The target was the 26S proteasome regulatory subunit 4 homolog: MGIKPPKGVILYGAPGTGKTLLAKAVANQTSATFLRIVGSELIQKYLGDGPRLVRQLFQVAGENAPSIVFIDEIDAIGTKRYDSTSGGEREVQRTMLELLNQLDGFDDRGDVKVIMATNKIETLDPALIRPGRIDRKILFENPDQNTKRKIFTLHTSKMSLNDDVDLEEFISQKDDLSGADIKAICSEAGLLALRERRMRVQMADFRSARERVLRTKQESESEGLYL

The starting binder was this nanobody, numbered sequentially along the chain: QVQLVESGGGLVQPGGSLRLSCAASGSISSFFLIGWYRQAPGEQRESVASMFSSGNIYYADSVKGRFTISRDNAKNTVALQMNSLKPEDTAVYYCHALEFRGGDSYFYWGQGTQVTVSS

Here is the predicted structure of the unmutated complex.
């Protein structure tokens, strides 16, 4: 009796943590065809036949194997339901059932991998995440200290740094900096040194850059303040 | 962005024929799906005929044998030949396309063309 190989992977966690970027990078690194569809767009764009679209998507993915089908916002079609009240919800249910059928029916010889992503894993119908359909669940969080160190090293590798620069000051802080935030801090620090016509980037440049990036991020989050 | 423009709608008697055409501003050979949907008053939009990049062609059961979807790569158009028209075929007909570009999905709809079948 053989055990069937894993069918799919679900990526979950905070928004902006690179779930889609990871999937695209894997597709590029393996030279796989990448087909991304967003669950909410599938339901809301009036295709009128979600099940057929799903069926054809998997057929095309199989014909262009190796391929990755990436279903973003899977919670839009896979949310657990206690009641069904309308024709719209019936269409979503039929689309969900077709997805389950494709996940159950495809096998490993097709070289089609399915990656699903959600920020709301707790709302998913358990039928979708049962073993044999989803065998791997991967949590995405903001980078830990080791990853922050690698990201800072990457973005400072071509800079001339003054002896006073100690990136461990920023790495050790318990904050929620994303990889994009760290890149922005490094770029801004370099621009500050260049603007002052200095050959080396100083620790003060990094401190000013971090403050500026955090201020810009906070102002964006405060947009919509009552006036 | 891709624009889709329908033409060929009109009034026709039962049993008659019409040919709808959809002109695309982008290459139709790159679409995952291009086809025709219709919507009658008070009803949901339904798929009529679709041509997929897989080579598969879909027809709704209500139009099989009467409608034919085809493409003209030289004119960059997709046509729907509608024969043996019935009053039940009365609807606004929409050209629709789905494209994957850089791995992301993009949906396009035309503005629609009216087809009326009555005596």
């Amino acid at each position: 009796m053989g055990i069937k190989p894993p069918k799919g992977v679900i990526l979950y966690g905070a928004p902006g943590t690179g779930k889609t970027l990871l999937a695209k990078a894997v597709a590029n690194q393996t030279s796989a065809t990448f087909l991304r569809i967003v669950g909410s767009e599938l339901i809301q764009k009036y295709l009128g036949d979600g099940p057929r679209l799903v069926r054809q998507l998997f057929q095309v993915a199989g014909e262009n194997a190796p391929s990755i089908v990436f279903i973003d916002e899977i919670d839009a079609i896979g949310t657990k339901r206690y009641d069904s009240t309308s024709g719209g919800e019936r269409e979503v249910q039929r689309t969900m059932l077709e997805l389950l059928n494709q996940l159950d029916g495809f096998d490993d010889r097709g070289d089609v991998k399915v990656i699903m992503a959600t920020n709301k894993i707790e709302t998913l119908d358990p039928a979708l995440i049962r073993p044999g359909r989803i065998d791997r669940k991967i949590l995405f969080e903001n980078p830990d200290q080791n990853t922050k160190r690698k990201i800072f090293t990457l973005h400072t590798s071509k800079m001339s740094l003054n002896d006073d620069v100690d990136l461990e000051e920023f790495i050790s802080q318990k904050d929620d900096l994303s990889g994009a935030d760290i890149k922005a801090i490094c770029s801004e620090a370099g621009l500050l040194a260049l603007r002052e016509r200095r050959m080396r980037v100083q620790m003060a440049d990094f401190r000013s850059a971090r403050e500026r990036v955090l201020r810009t991020k906070q102002e964006s989050e405060s947009e919509g303040l009552y006036l | 962005q891709v624009q889709l423009v329908e033409s060929g709608g009109g009034l026709v008697q039962p049993g008659g024929s019409l040919r709808l055409s959809c002109a695309a501003s982008g290459s139709i050979s790159s679409f995952f799906l291009i086809g025709w949907y219709r919507q009658a008053p008070g009803e949901q939009r339904e798929s009529v005929a679709s041509m997929f990049s897989s080579g598969n062609i879909y027809y709704a059961d209500s139009v099989k044998g009467r409608f034919t979807i085809s493409r003209d790569n030289a004119k960059n158009t997709v046509a729907l030949q509608m024969n043996s028209l019935k009053p039940e075929d009365t609807a606004v007909y929409y050209c629709h396309a789905l494209e994957f570009r850089g791995g992301d999905s993009y949906f396009y709809w035309g503005q629609g063309t009216q087809v009326t079948v009555s005596s």

All structures and binding outcomes here were predicted computationally, and none was measured in an assay.

## Step 1: Positions 56 and 58

The binder was altered in CDR2 by Asn56 to Ile and Tyr58 to Ile, and its predicted grip loosened greatly. Asn56 had hydrogen-bonded to Gln59 on a target helix, and Tyr58 to Arg52. Isoleucine's side chain can make neither bond, which may explain why the variant could not be docked reliably. The starting design remained the baseline.

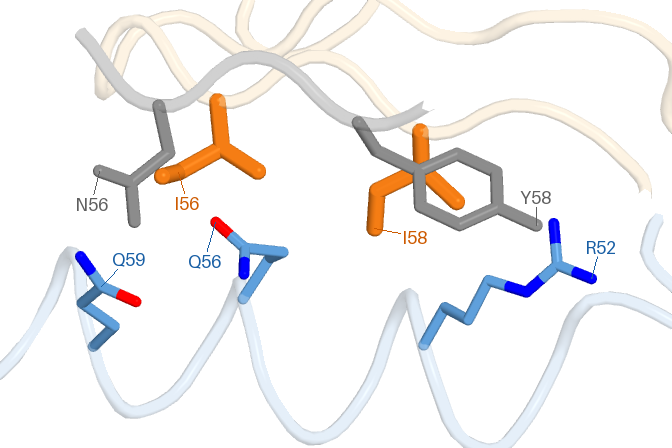
Asn56 to Ile and Tyr58 to Ile near target Arg52, Gln56 and Gln59, with old side chains gray, new ones orange and target residues blue. The close-ups each come from a single predicted structure, whose polar contacts are dashed; the discussion ignores those that don't recur across predictions.

## Step 2: Position 58

Tyr58 to Ser was computed to be highly unfavorable and was dropped. Serine kept a hydroxyl but lacked the ring that had lain against target Arg52, and no dependable complex emerged. This interface apparently could not spare the tyrosine.

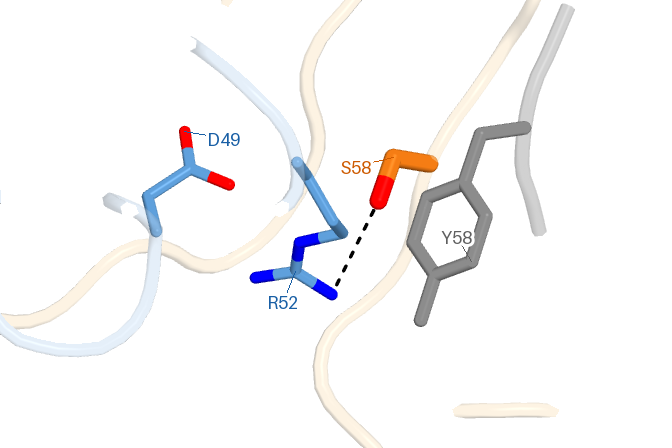
Tyr58 to Ser, with target Asp49 and Arg52.

## Step 3: Positions 53 and 102

Swapping in Ser53 to Thr in CDR2 and Gly102 to Leu in CDR3 left a weaker predicted binder, so the baseline stood. The original residues had only grazed target Val60 and Lys24, respectively. Such marginal contacts did not explain why the binding mode became uncertain.

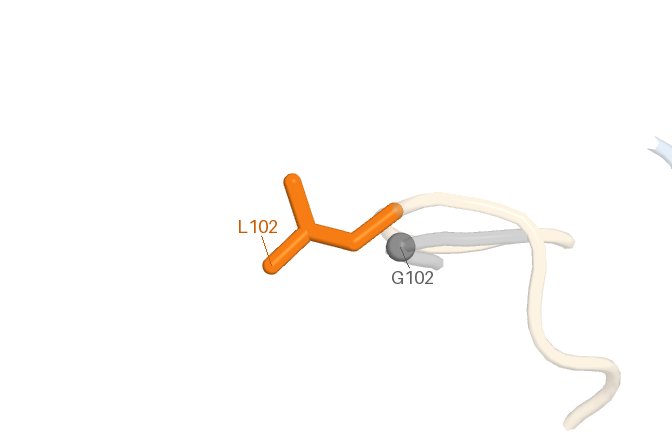
Gly102 to Leu, with no target residue near enough to draw.

## Step 4: Positions 56 and 104

With Asn56 to Phe and Asp104 to Trp, the modelled grip slackened sharply, and both were discarded. Asp104 in CDR3 had formed salt bridges with target Lys24 and Arg36. Losing that charge, Asn56's hydrogen bond, or both could account for the lack of a reliable complex.

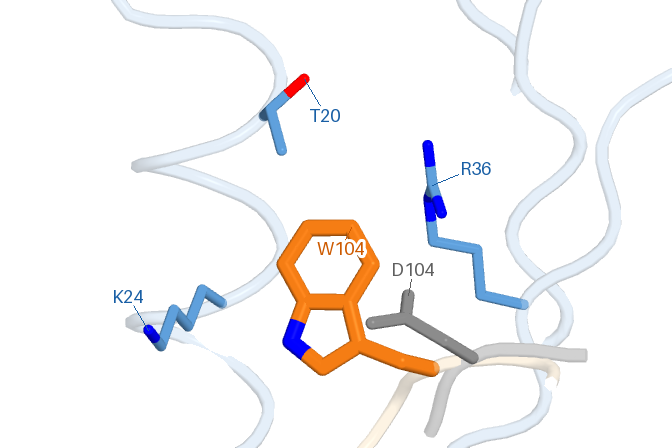
Asp104 to Trp, with target Thr20, Lys24 and Arg36.

## Step 5: Position 107

Phe107 to His, in CDR3, was strongly unfavorable in the prediction and was set aside. The phenyl ring had rested against target Glu41 and Lys45. The smaller, more polar histidine seemed unable to substitute in this setting, and the binder's placement became unclear.

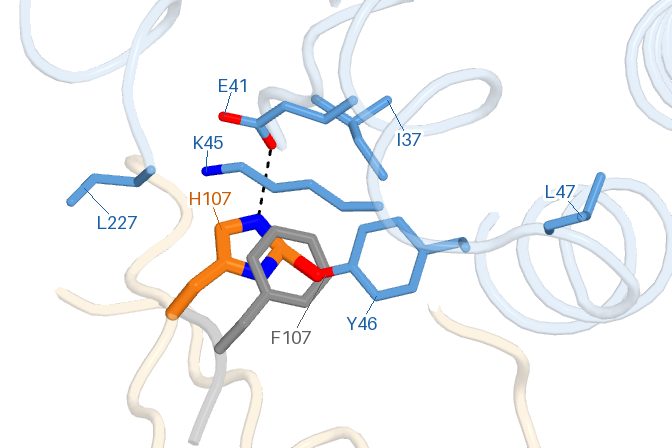
Phe107 to His, with target residues including Glu41, Lys45 and Tyr46.

## Step 6: Positions 54 and 58

Introducing Ser54 to Ile and Tyr58 to Asn gave a much weaker expected binder, and neither was kept. The pair removed the CDR2 hydroxyls that had bonded to target Gln56 and Arg52. With no trustworthy complex, their effects could not be separated.

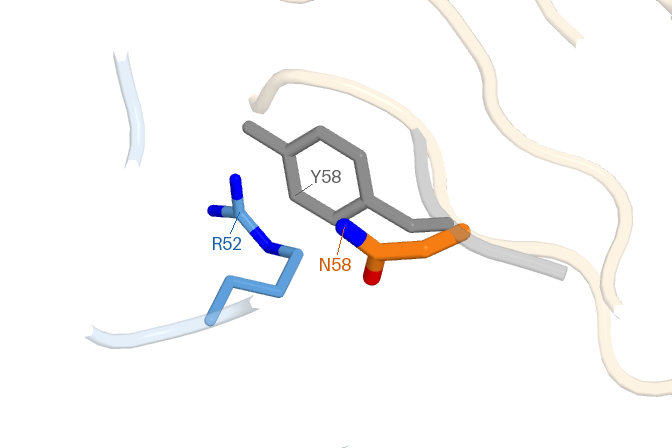
Tyr58 to Asn, overlaid on the earlier design's pose, with target Arg52.

## Step 7: Position 103

The binder received Gly103 to Leu, which loosened its computed hold drastically and was rejected. This CDR3 glycine had paired, backbone to backbone, with Arg36 on a target strand. Leucine may have crowded the pairing or restricted the loop's shape, as no credible docking remained.

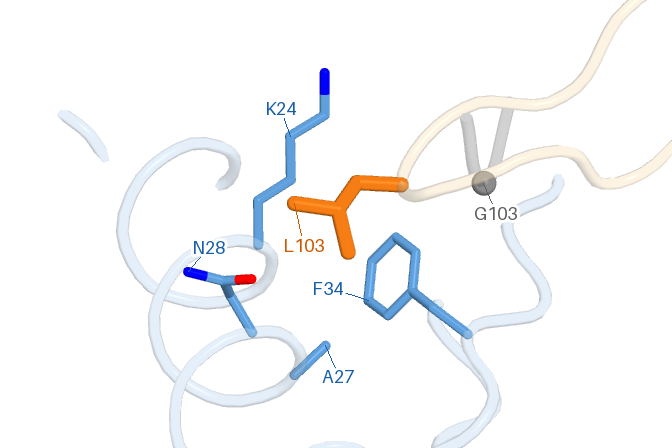
Gly103 to Leu, with target Lys24, Ala27, Asn28 and Phe34.

## Step 8: Positions 54 and 96

Ser54 to Thr with His96 to Val was predicted to be favorable, and the pair entered the baseline. Threonine preserved the hydrogen bond to target Gln56 and added packing against Gln59, although binder Asn56 lost its bond to Gln59. In CDR3, His96 had made no persistent contact, whereas valine brushed Tyr46 in a target loop, and neighboring binder Ala97 gained a backbone hydrogen bond to that tyrosine. Either replacement could have supplied the benefit.

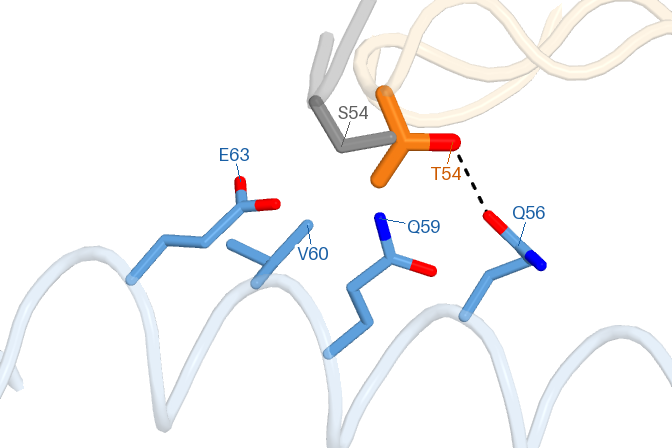
Ser54 to Thr, with target Gln56, Gln59, Val60 and Glu63.

## Step 9: Position 107

Swapping in Phe107 to Gly produced a stronger predicted binder, which became the baseline. The ring had by then been contacting target Ile37, Glu41, Lys45 and Tyr46, while glycine merely skimmed Tyr46. Binder Leu98 shifted its packing from target Leu53 to Tyr46, and Ala97's hydrogen bond disappeared. The loop may have settled more comfortably, but the contacts alone did not explain the gain.

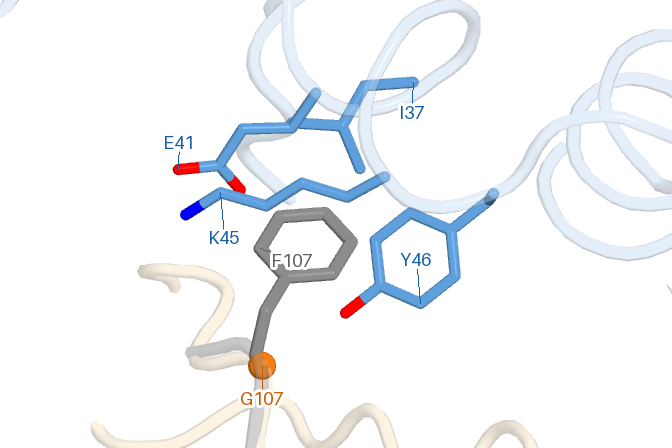
Phe107 to Gly, with target Ile37, Glu41, Lys45 and Tyr46.

## Step 10: Positions 58 and 107

The binder was altered by Tyr58 to Ser and Gly107 to His. Its modelled grip tightened, and both were carried forward. Tyr58, by then bonded to target Gln56 and lying against Arg52, gave way to a serine that both touched and hydrogen-bonded to Arg52. Histidine nestled against target Glu41, Lys45 and Tyr46, its ring well suited to the hydrogen bonds gained with Glu41 and Tyr46.

Each residue had fared badly alone in the starting design. Their value therefore seemed to depend on context, perhaps on each other or on Thr54 and Val96.

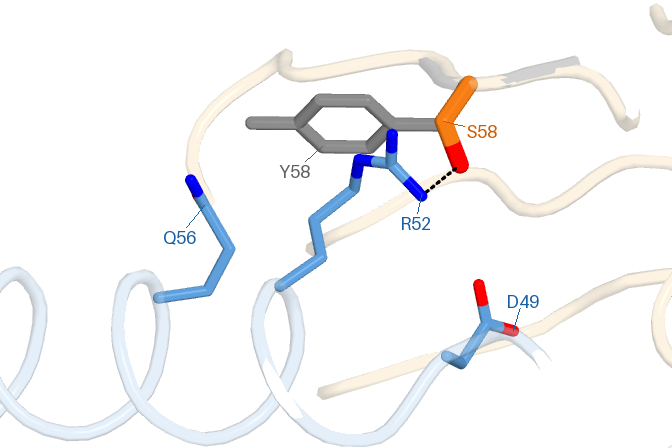
Tyr58 to Ser, with target Asp49, Arg52 and Gln56.

## Step 11: Positions 58 and 105

Ser58 to Trp with Ser105 to Glu was computed to be very unfavorable, and the baseline held. Tryptophan touched target Arg52 without hydrogen-bonding to it. In CDR3, Glu105 reached target Ile37 and the backbone of Val38, but lost serine's backbone pairing with Arg36 and brought a negative charge close to Glu41, probably a repulsive encounter. Binder framework residues Ser47 and Trp109 also lost contacts with target Leu47, Gly48 and Lys45, suggesting a wider shift.

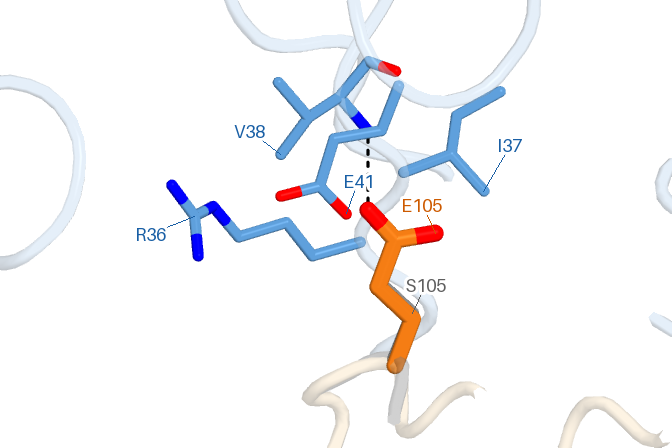
Ser105 to Glu, with target Arg36, Ile37, Val38 and Glu41.

## Step 12: Position 105

Substituting Ser105 to Ala left an about equally good predicted binder, so serine stayed. Alanine gave up the hydroxyl's bond to the backbone of target Arg36 but retained the main-chain pairing, which appeared to be the more important interaction.

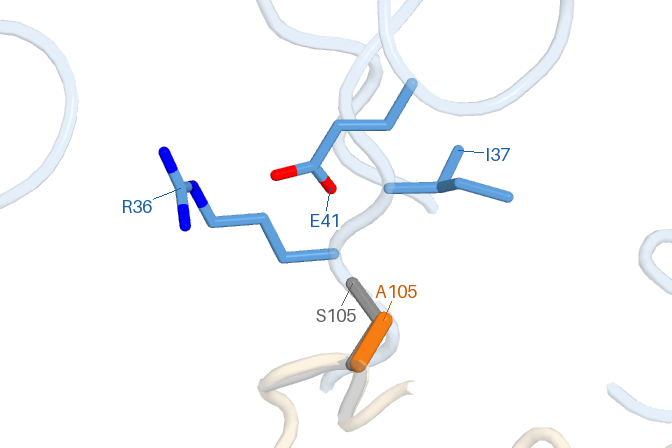
Ser105 to Ala, with target Arg36, Ile37 and Glu41.

## Step 13: Positions 53 and 98

After Ser53 to Leu and Leu98 to Tyr, the expected grip was far looser, and neither was retained. Leu53 lost serine's faint contact with target Val60. Tyr98 kept the packing against target Tyr46 and also reached the target's Leu53, but binder Ser105 lost its backbone pairing with Arg36. The added bulk may have pulled CDR3 away from the strand.

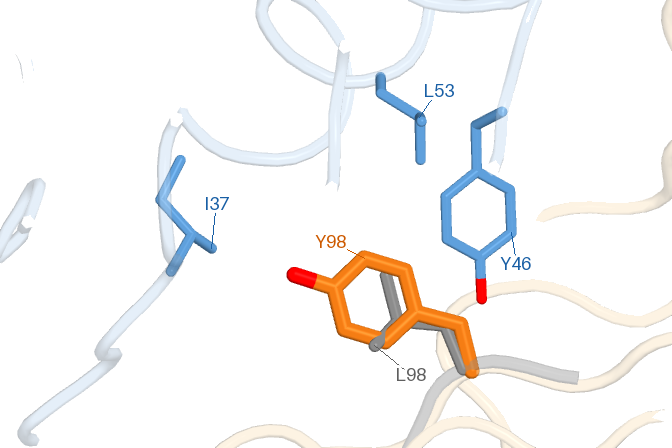
Leu98 to Tyr, with target Ile37, Tyr46 and Leu53.

## Step 14: Positions 33 and 100

Leu33 to Val with Phe100 to Gly was severely unfavorable in the model, leaving the baseline unchanged. Leu33 in CDR1 had leaned on target Tyr46, and Phe100 in CDR3 had covered target Leu35 and Leu57. Trimming both presumably removed too much hydrophobic contact, and no convincing complex was obtained.

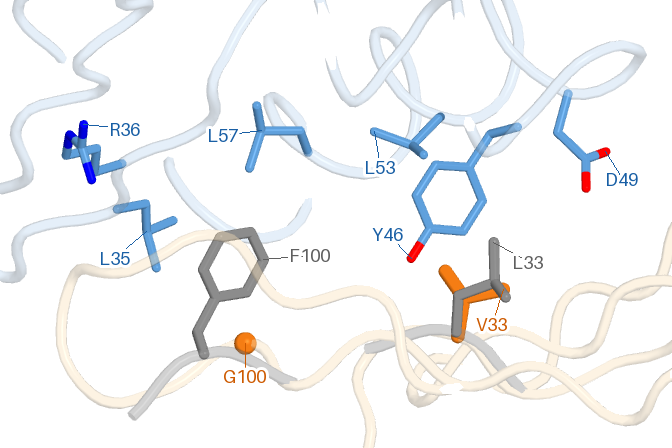
Phe100 to Gly and Leu33 to Val, overlaid on the earlier design's pose, with target residues including Leu35, Tyr46 and Leu57.

## Step 15: Position 56

Swapping in Asn56 to Ala left predicted binding about the same, and it was not adopted. Packing against target Gln56 dwindled, and binder Ser58 lost its hydrogen bond to Arg52. Neither contact seemed essential at this stage.

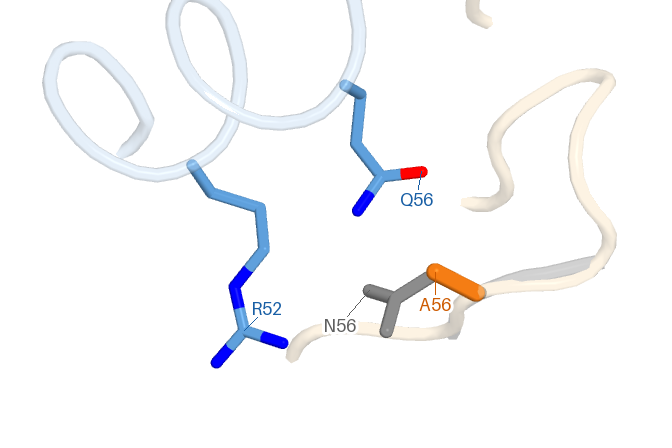
Asn56 to Ala, with target Arg52 and Gln56.

## What the target wants from a binder

The best design came from step 10 and carried Ser54 to Thr, Tyr58 to Ser, His96 to Val and Phe107 to His. It was predicted to bind far better than the start, through a confidently modelled interface.

Its sequence was: QVQLVESGGGLVQPGGSLRLSCAASGSISSFFLIGWYRQAPGEQRESVASMFSTGNISYADSVKGRFTISRDNAKNTVALQMNSLKPEDTAVYYCVALEFRGGDSYHYWGQGTQVTVSS

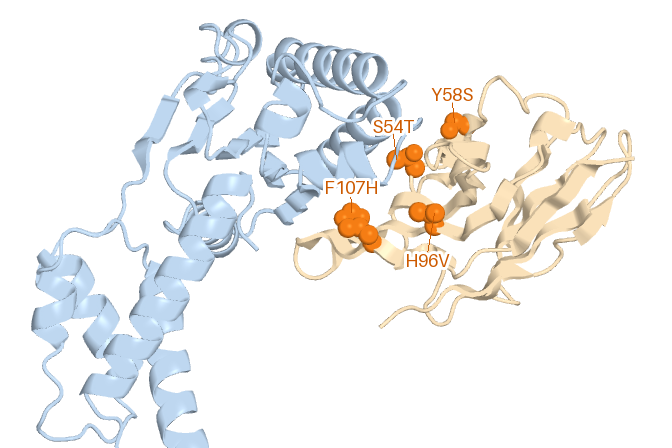
The final complex, with the target pale blue, the binder pale orange and side chains that differ from the start as orange spheres.

The predictions favored a CDR3 paired with the backbone of target Arg36, with glycine at binder position 103, a small residue at 105, and Asp104 facing target Lys24 and Arg36. Binder Phe32, Phe52 and Phe100 covered the hydrophobic surface around target Leu35, Leu53, Leu57 and Val60, while binder Leu33 and Leu98 met target Tyr46. Binder Tyr37, Ser47 and Ser50 offered hydrogen bonds to target Asp49, though these were never varied.

Around that core, the predictions favored small hydroxyl-bearing residues at binder positions 54 and 58, facing target Gln56 and Arg52, and histidine at 107, facing Glu41 and Tyr46. Ser58 and His107 helped only as a pair in the design already carrying Thr54 and Val96, where position 56 also tolerated alanine.

The predictions argued against bulk at binder position 103. Less certainly, since these came in paired replacements, they also disfavored larger residues at 53 and 98, negative charge at 105, and loss of Asp104 or Phe100.